Scientist: An exposed phenylalanine sits on a helix of our target, an archease domain-containing protein from Ecdysozoa, with acidic residues close by. The binder is a 65-residue minibinder.

The target sequence is MEVEFNKNDIEFPVKKYEYLDHTADVQLHAWGSSMKEAFEQCGIAMNGYMTDLETVSVEKCYKIEAQGDDLENLLFRFLDELLFLFCAEPFLIARKIDITKFDLETFSVECLCYGEPFDLQRHPQGTEVKAITYSAMQINQEPERNYYEVFVIIDI

The starting design, our first baseline, is SDQLWRQLYLQLAAIYSAAVREVRQEAAENGIDDEEEIEAKINFPKEIFKASLLLVHKILKALDQ

Colleague: That is the target's Phe84, near its Asp80 and Glu81, and the binder faces the site with two helices. Every structure and binding effect we discuss is computed, and none is measured.

Scientist: What does R21E, in the binder's first helix, do?

Colleague: Arg21 has no lasting contact with the target. Computed binding goes down with the edit. Glu21 makes no contact either, so the interface offers no direct explanation.

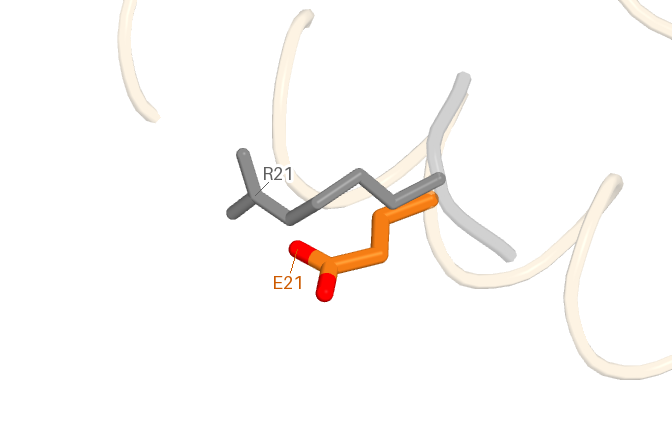
R21E, with no target residue near enough to draw; close-ups show old side chains in gray, new ones in orange and target residues in blue. Dashes in these pictures mark polar contacts in a single prediction; the text counts only contacts that most of the models share.

Scientist: And F49M, in the second helix?

Colleague: Phe49 rests against the target's Phe84 and Cys87. The edit is predicted to weaken binding. Met49 touches Phe84 and Ala88 but loses Cys87, while the binder's Glu35 picks up the target's Met1. A flexible chain probably fits this patch less well than a flat phenyl ring.

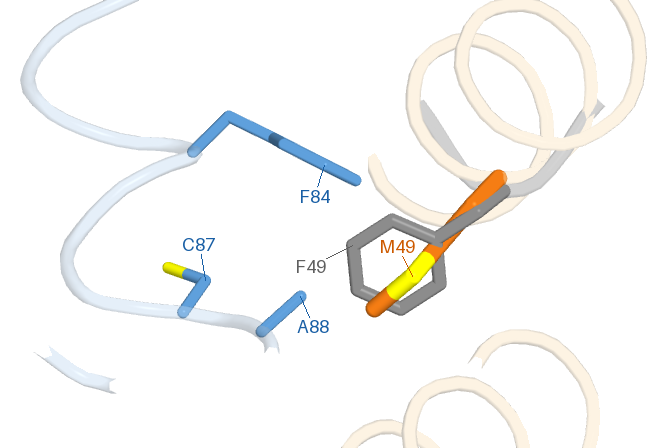
F49M beside the target's Phe84, Cys87 and Ala88.

Scientist: How does W5F fare?

Colleague: Trp5, in the first helix, lies against the target's Glu128 and Lys130. Predicted binding is reduced. Phe5 keeps both partners, and Glu35 again reaches Met1, but the smaller ring presumably covers less of those long side chains.

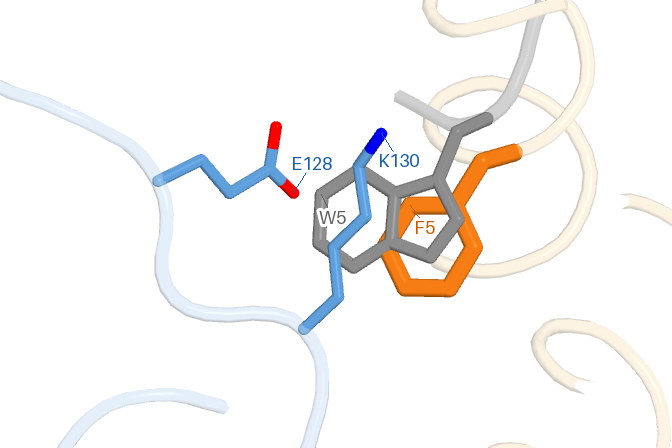
W5F with the target's Glu128 and Lys130.

Scientist: What about L53A/K61E, both in the second helix?

Colleague: Leu53 has no regular partner on the target, while Lys61 forms a salt bridge with the target's Asp155. Computed binding goes down sharply, and the mutant cannot be placed reliably. Charge repulsion and lost hydrophobic bulk could both contribute, but this pair doesn't separate them.

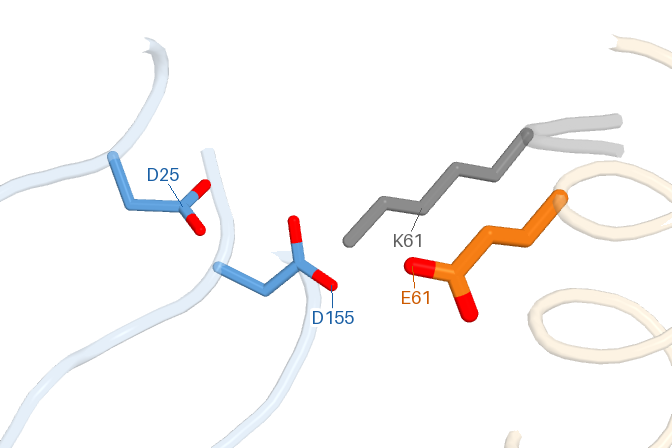
K61E with the target's Asp25 and Asp155.

Scientist: Suppose the mutant is R6T/F49N.

Colleague: Arg6, in the first helix, pairs with the target's Glu128, and Phe49 covers Phe84 and Cys87. Together the edits are expected to reduce affinity greatly, leaving the binding position uncertain. A small polar residue seems ill suited to that hydrophobic patch, though the loss of Arg6 may matter too.

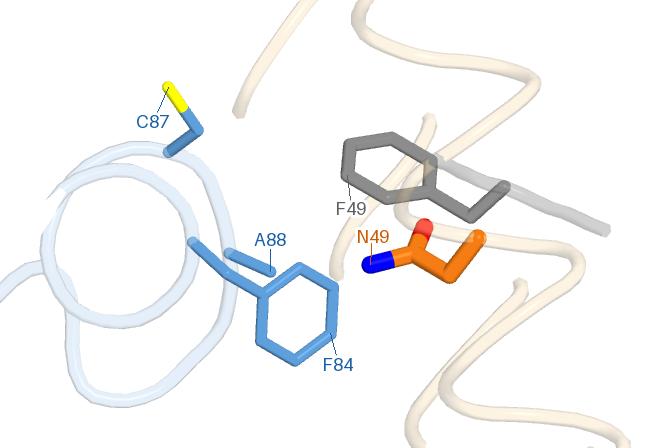
F49N near the target's Phe84, Cys87 and Ala88.

Scientist: What happens with L54V?

Colleague: Leu54, in the second helix, only grazes the target's Ala131. Predicted binding is reduced. Val54 has no persistent contact, and the bridge from Lys61 to Asp155 disappears. Valine is shorter and less favorable in helices, so it may unsettle this end of the binder.

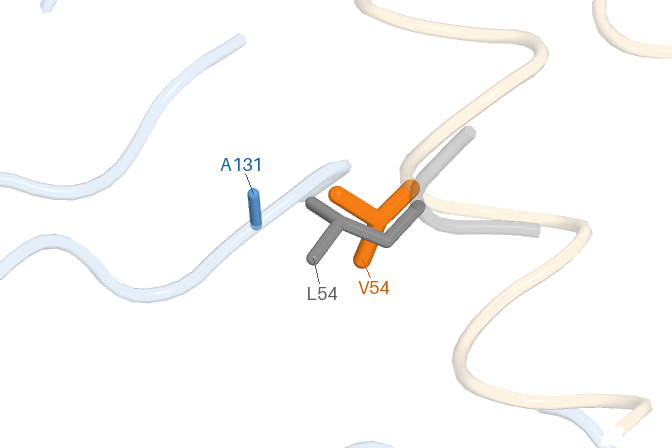
L54V next to the target's Ala131.

Scientist: And E22Q/E39Q, with one edit in each helix?

Colleague: Neither glutamate keeps in contact with the target. Computed binding goes up, and this mutant becomes the baseline. The glutamines don't engage the target either. Removing negative charge might help against an acidic site, but that is a guess, and neither edit can be credited alone.

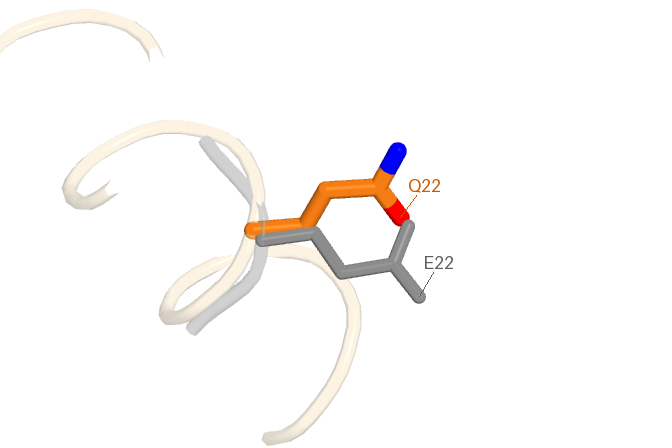
E22Q, with no target residue close enough to show.

Scientist: On that baseline, what does R6Y do?

Colleague: Arg6 has its salt bridge to the target's Glu128. Predicted binding is essentially unchanged, so the baseline keeps arginine. Tyr6 leans against Glu128, suggesting that ring contact can stand in for the charge pair.

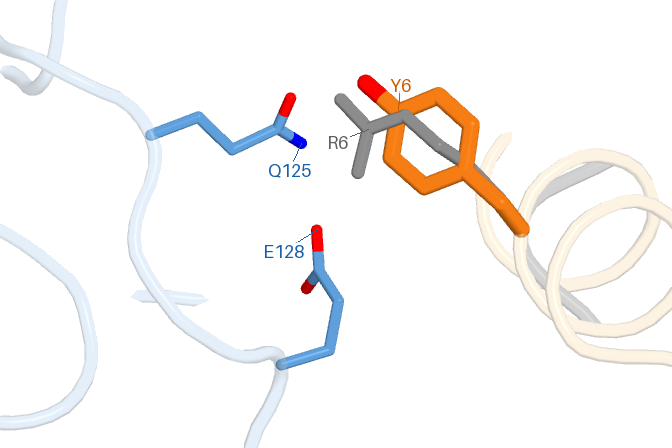
R6Y with the target's Gln125 and Glu128.

Scientist: How about F49Y?

Colleague: In this baseline Phe49 touches the target's Phe84, Cys87 and Ala88. The edit is predicted to weaken binding severely, and no dependable bound arrangement emerges. The added hydroxyl may lack room, or be buried without a hydrogen-bond partner.

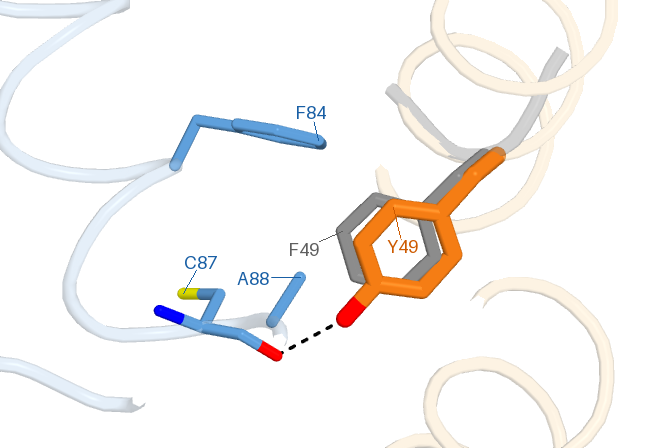
F49Y among the target's Phe84, Cys87 and Ala88.

Scientist: What does K61E do by itself?

Colleague: Lys61 pairs with the target's Asp155. Computed binding goes down. Glu61 puts a negative charge near that aspartate, probably turning attraction into repulsion. The drop is smaller than with L53A/K61E, hinting that Leu53 matters too, although the baselines differ.

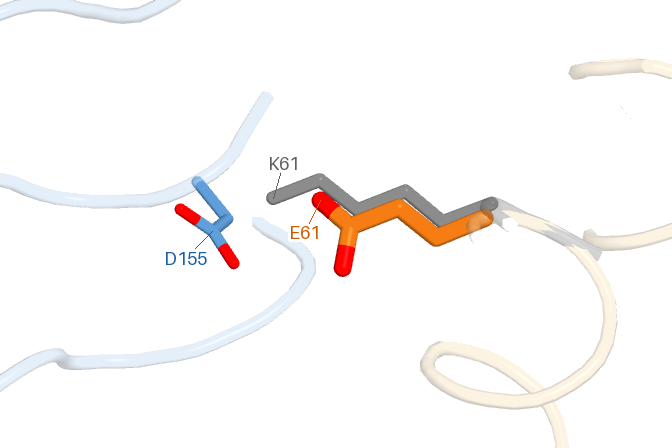
K61E beside the target's Asp155.

Scientist: And F49Q?

Colleague: That replaces the ring lying against Phe84, Cys87 and Ala88. It is expected to reduce affinity substantially, and the mutant's placement is unclear. Glutamine is about as long as methionine but fares worse, so polarity appears especially costly here.

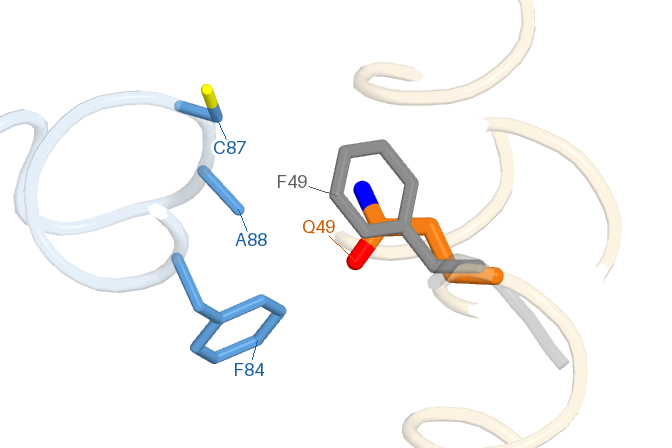
F49Q laid onto the earlier design's pose, with the target's Phe84, Cys87 and Ala88.

Scientist: What about its neighbor, with K50H?

Colleague: Lys50 forms salt bridges with the target's Asp80 and Glu81 and lies along Phe84. Predicted binding is greatly reduced, with no trustworthy model of the complex. Histidine is shorter and mostly neutral, so it probably cannot satisfy the acids.

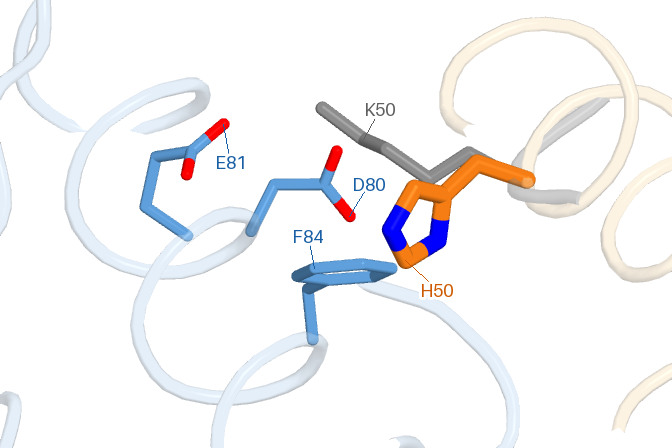
K50H laid onto the earlier design's pose, with the target's Asp80, Glu81 and Phe84.

Scientist: Where does H57N leave us?

Colleague: His57, in the second helix, presses against the target's Lys130 and Asp155 and hydrogen-bonds to the latter. The edit is predicted to weaken binding. Asn57 retains the hydrogen bond and the Lys130 contact but loses the packing against Asp155, and the binder's Glu47 comes near the like-charged Glu81 of the target. The ring's surface seems to count alongside its hydrogen bond.

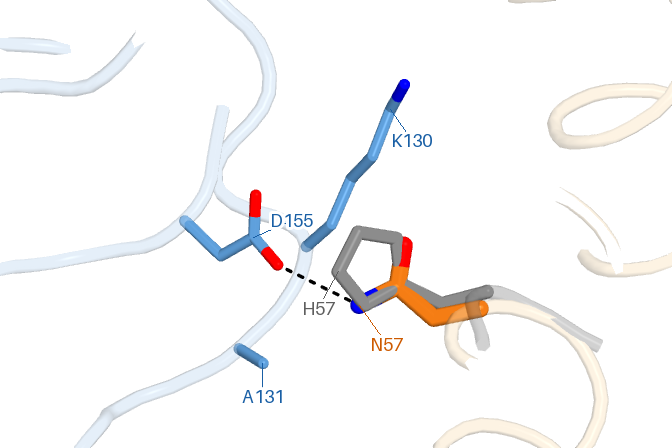
H57N with the target's Lys130, Ala131 and Asp155.

Scientist: And if the edit is K50I?

Colleague: Again we start from the lysine that reaches Asp80, Glu81 and Phe84. Computed binding goes down steeply, and the mutant finds no convincing position. Isoleucine offers hydrophobic surface but no charge. Taken with histidine, this suggests a need for both reach and a positive tip.

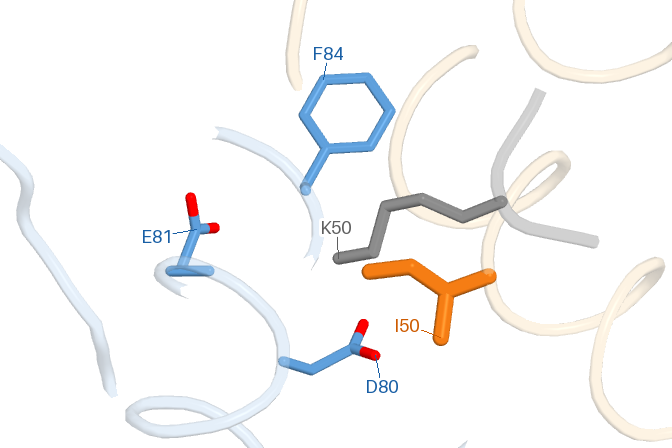
K50I near the target's Asp80, Glu81 and Phe84.

Scientist: What does Y16F/S17R do in the first helix?

Colleague: Tyr16 sits against the target's Phe84 and Ala88, and Ser17 just brushes its Glu89. The pair is expected to reduce affinity heavily, and how the mutant would dock is uncertain. The missing hydroxyl or the bulky arginine could be responsible; we can't tell which.

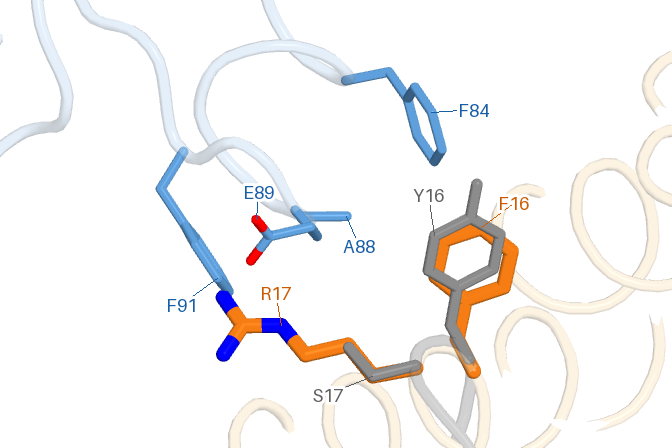
Y16F/S17R laid onto the earlier design's pose, with the target's Phe84, Ala88, Glu89 and Phe91.

Scientist: How about Y9R, in the same helix?

Colleague: Tyr9 touches the target's Cys87 and hydrogen-bonds to its backbone. The edit is expected to enhance affinity, and it joins E22Q/E39Q in the baseline. Arg9 keeps both interactions and adds a salt bridge to Glu128, which Arg6 gives up. The binder's Trp5 gains a hydrogen bond to Glu128, while its Leu10 and Ala13 meet the target's Phe91 and Ala88, respectively. Arginine seems to serve backbone and acid at once, perhaps seating the helix more closely.

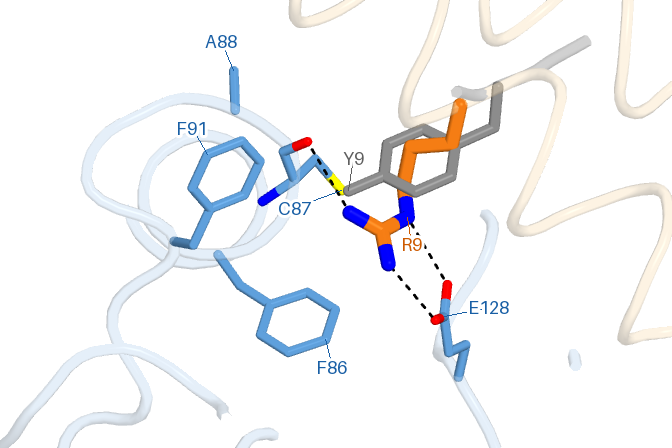
Y9R with the target's Phe86, Cys87, Ala88, Phe91 and Glu128.

Scientist: From there, what does F49W do?

Colleague: Phe49 still lies against Phe84, Cys87 and Ala88. Predicted binding is strongly reduced. Trp49 touches the same residues, so the contacts alone don't explain it. The larger ring may strain a space that fits phenylalanine closely.

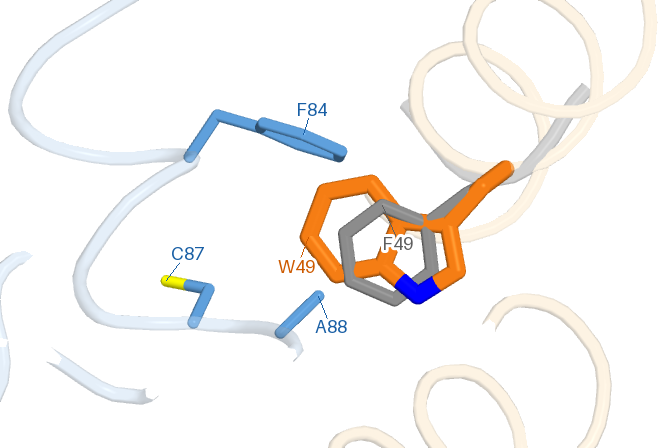
F49W against the target's Phe84, Cys87 and Ala88.

Scientist: And L10Y?

Colleague: Leu10 touches the target's Phe91. Computed binding stays about level, and the baseline keeps leucine. Tyr10 also meets Phe91, and Arg6 settles against Glu128. This spot apparently accepts either side chain.

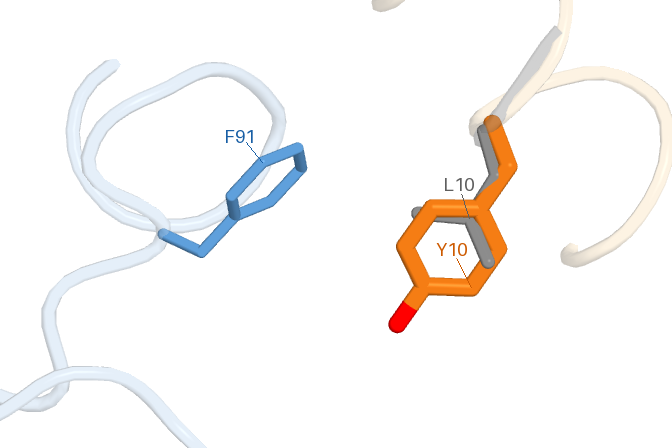
L10Y beside the target's Phe91.

Scientist: What about R9S/E35K?

Colleague: Arg9 engages Cys87 and Glu128, while Glu35, in the second helix, touches the target's Met1. Computed binding goes down a long way. Neither Ser9 nor Lys35 holds a contact. Arg6 regains its bridge to Glu128, but a hydrogen bond from Ser17 to the target's Glu89 is lost. Serine is probably too short to replace arginine, though E35K may share the blame.

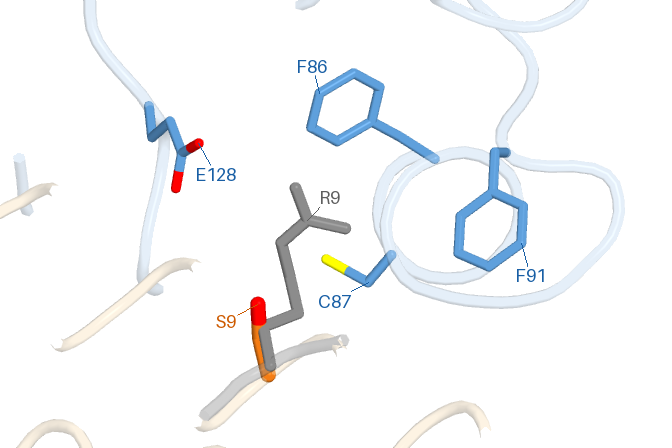
R9S with the target's Phe86, Cys87, Phe91 and Glu128.

Scientist: Which design comes out best overall?

Colleague: The one carrying Y9R/E22Q/E39Q. Its predicted binding is much improved over the start, and its interface is modelled with confidence.

Its sequence is SDQLWRQLRLQLAAIYSAAVRQVRQEAAENGIDDEEEIQAKINFPKEIFKASLLLVHKILKALDQ

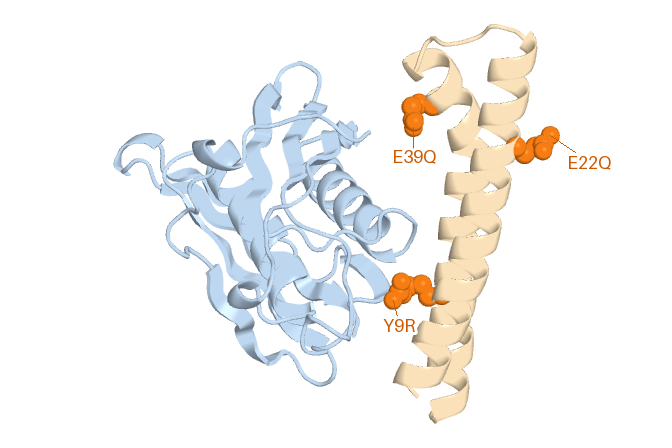
The final complex, with the target in pale blue, the binder in pale orange and side chains that differ from the start as orange spheres.

Scientist: So what does this target want from a binder?

Colleague: The predictions favor a closely fitted hydrophobic center bordered by positive charges. Against the target's Phe84, Cys87 and Ala88, they prefer phenylalanine at binder position 49 to flexible, polar or larger replacements. Tyr16 and Leu53 also line that patch, though neither is edited alone. Position 50 favors a long, positive lysine reaching Asp80 and Glu81, with Lys46 also pairing with Glu81.

Position 9 does best with arginine, linking the target's Cys87 backbone and Glu128. Tryptophan is favored at position 5, against Glu128 and Lys130, and histidine at 57, against Lys130 and Asp155. Positions 6 and 10 tolerate tyrosine. Away from the interface, the models prefer the glutamine pair at 22 and 39, and arginine over glutamate at 21.

The predictions argue against shrinking Trp5, Leu54 or His57, removing the charge at 50, and placing an acid at 61 near the target's Asp155, even though the final model lacks Lys61's salt bridge.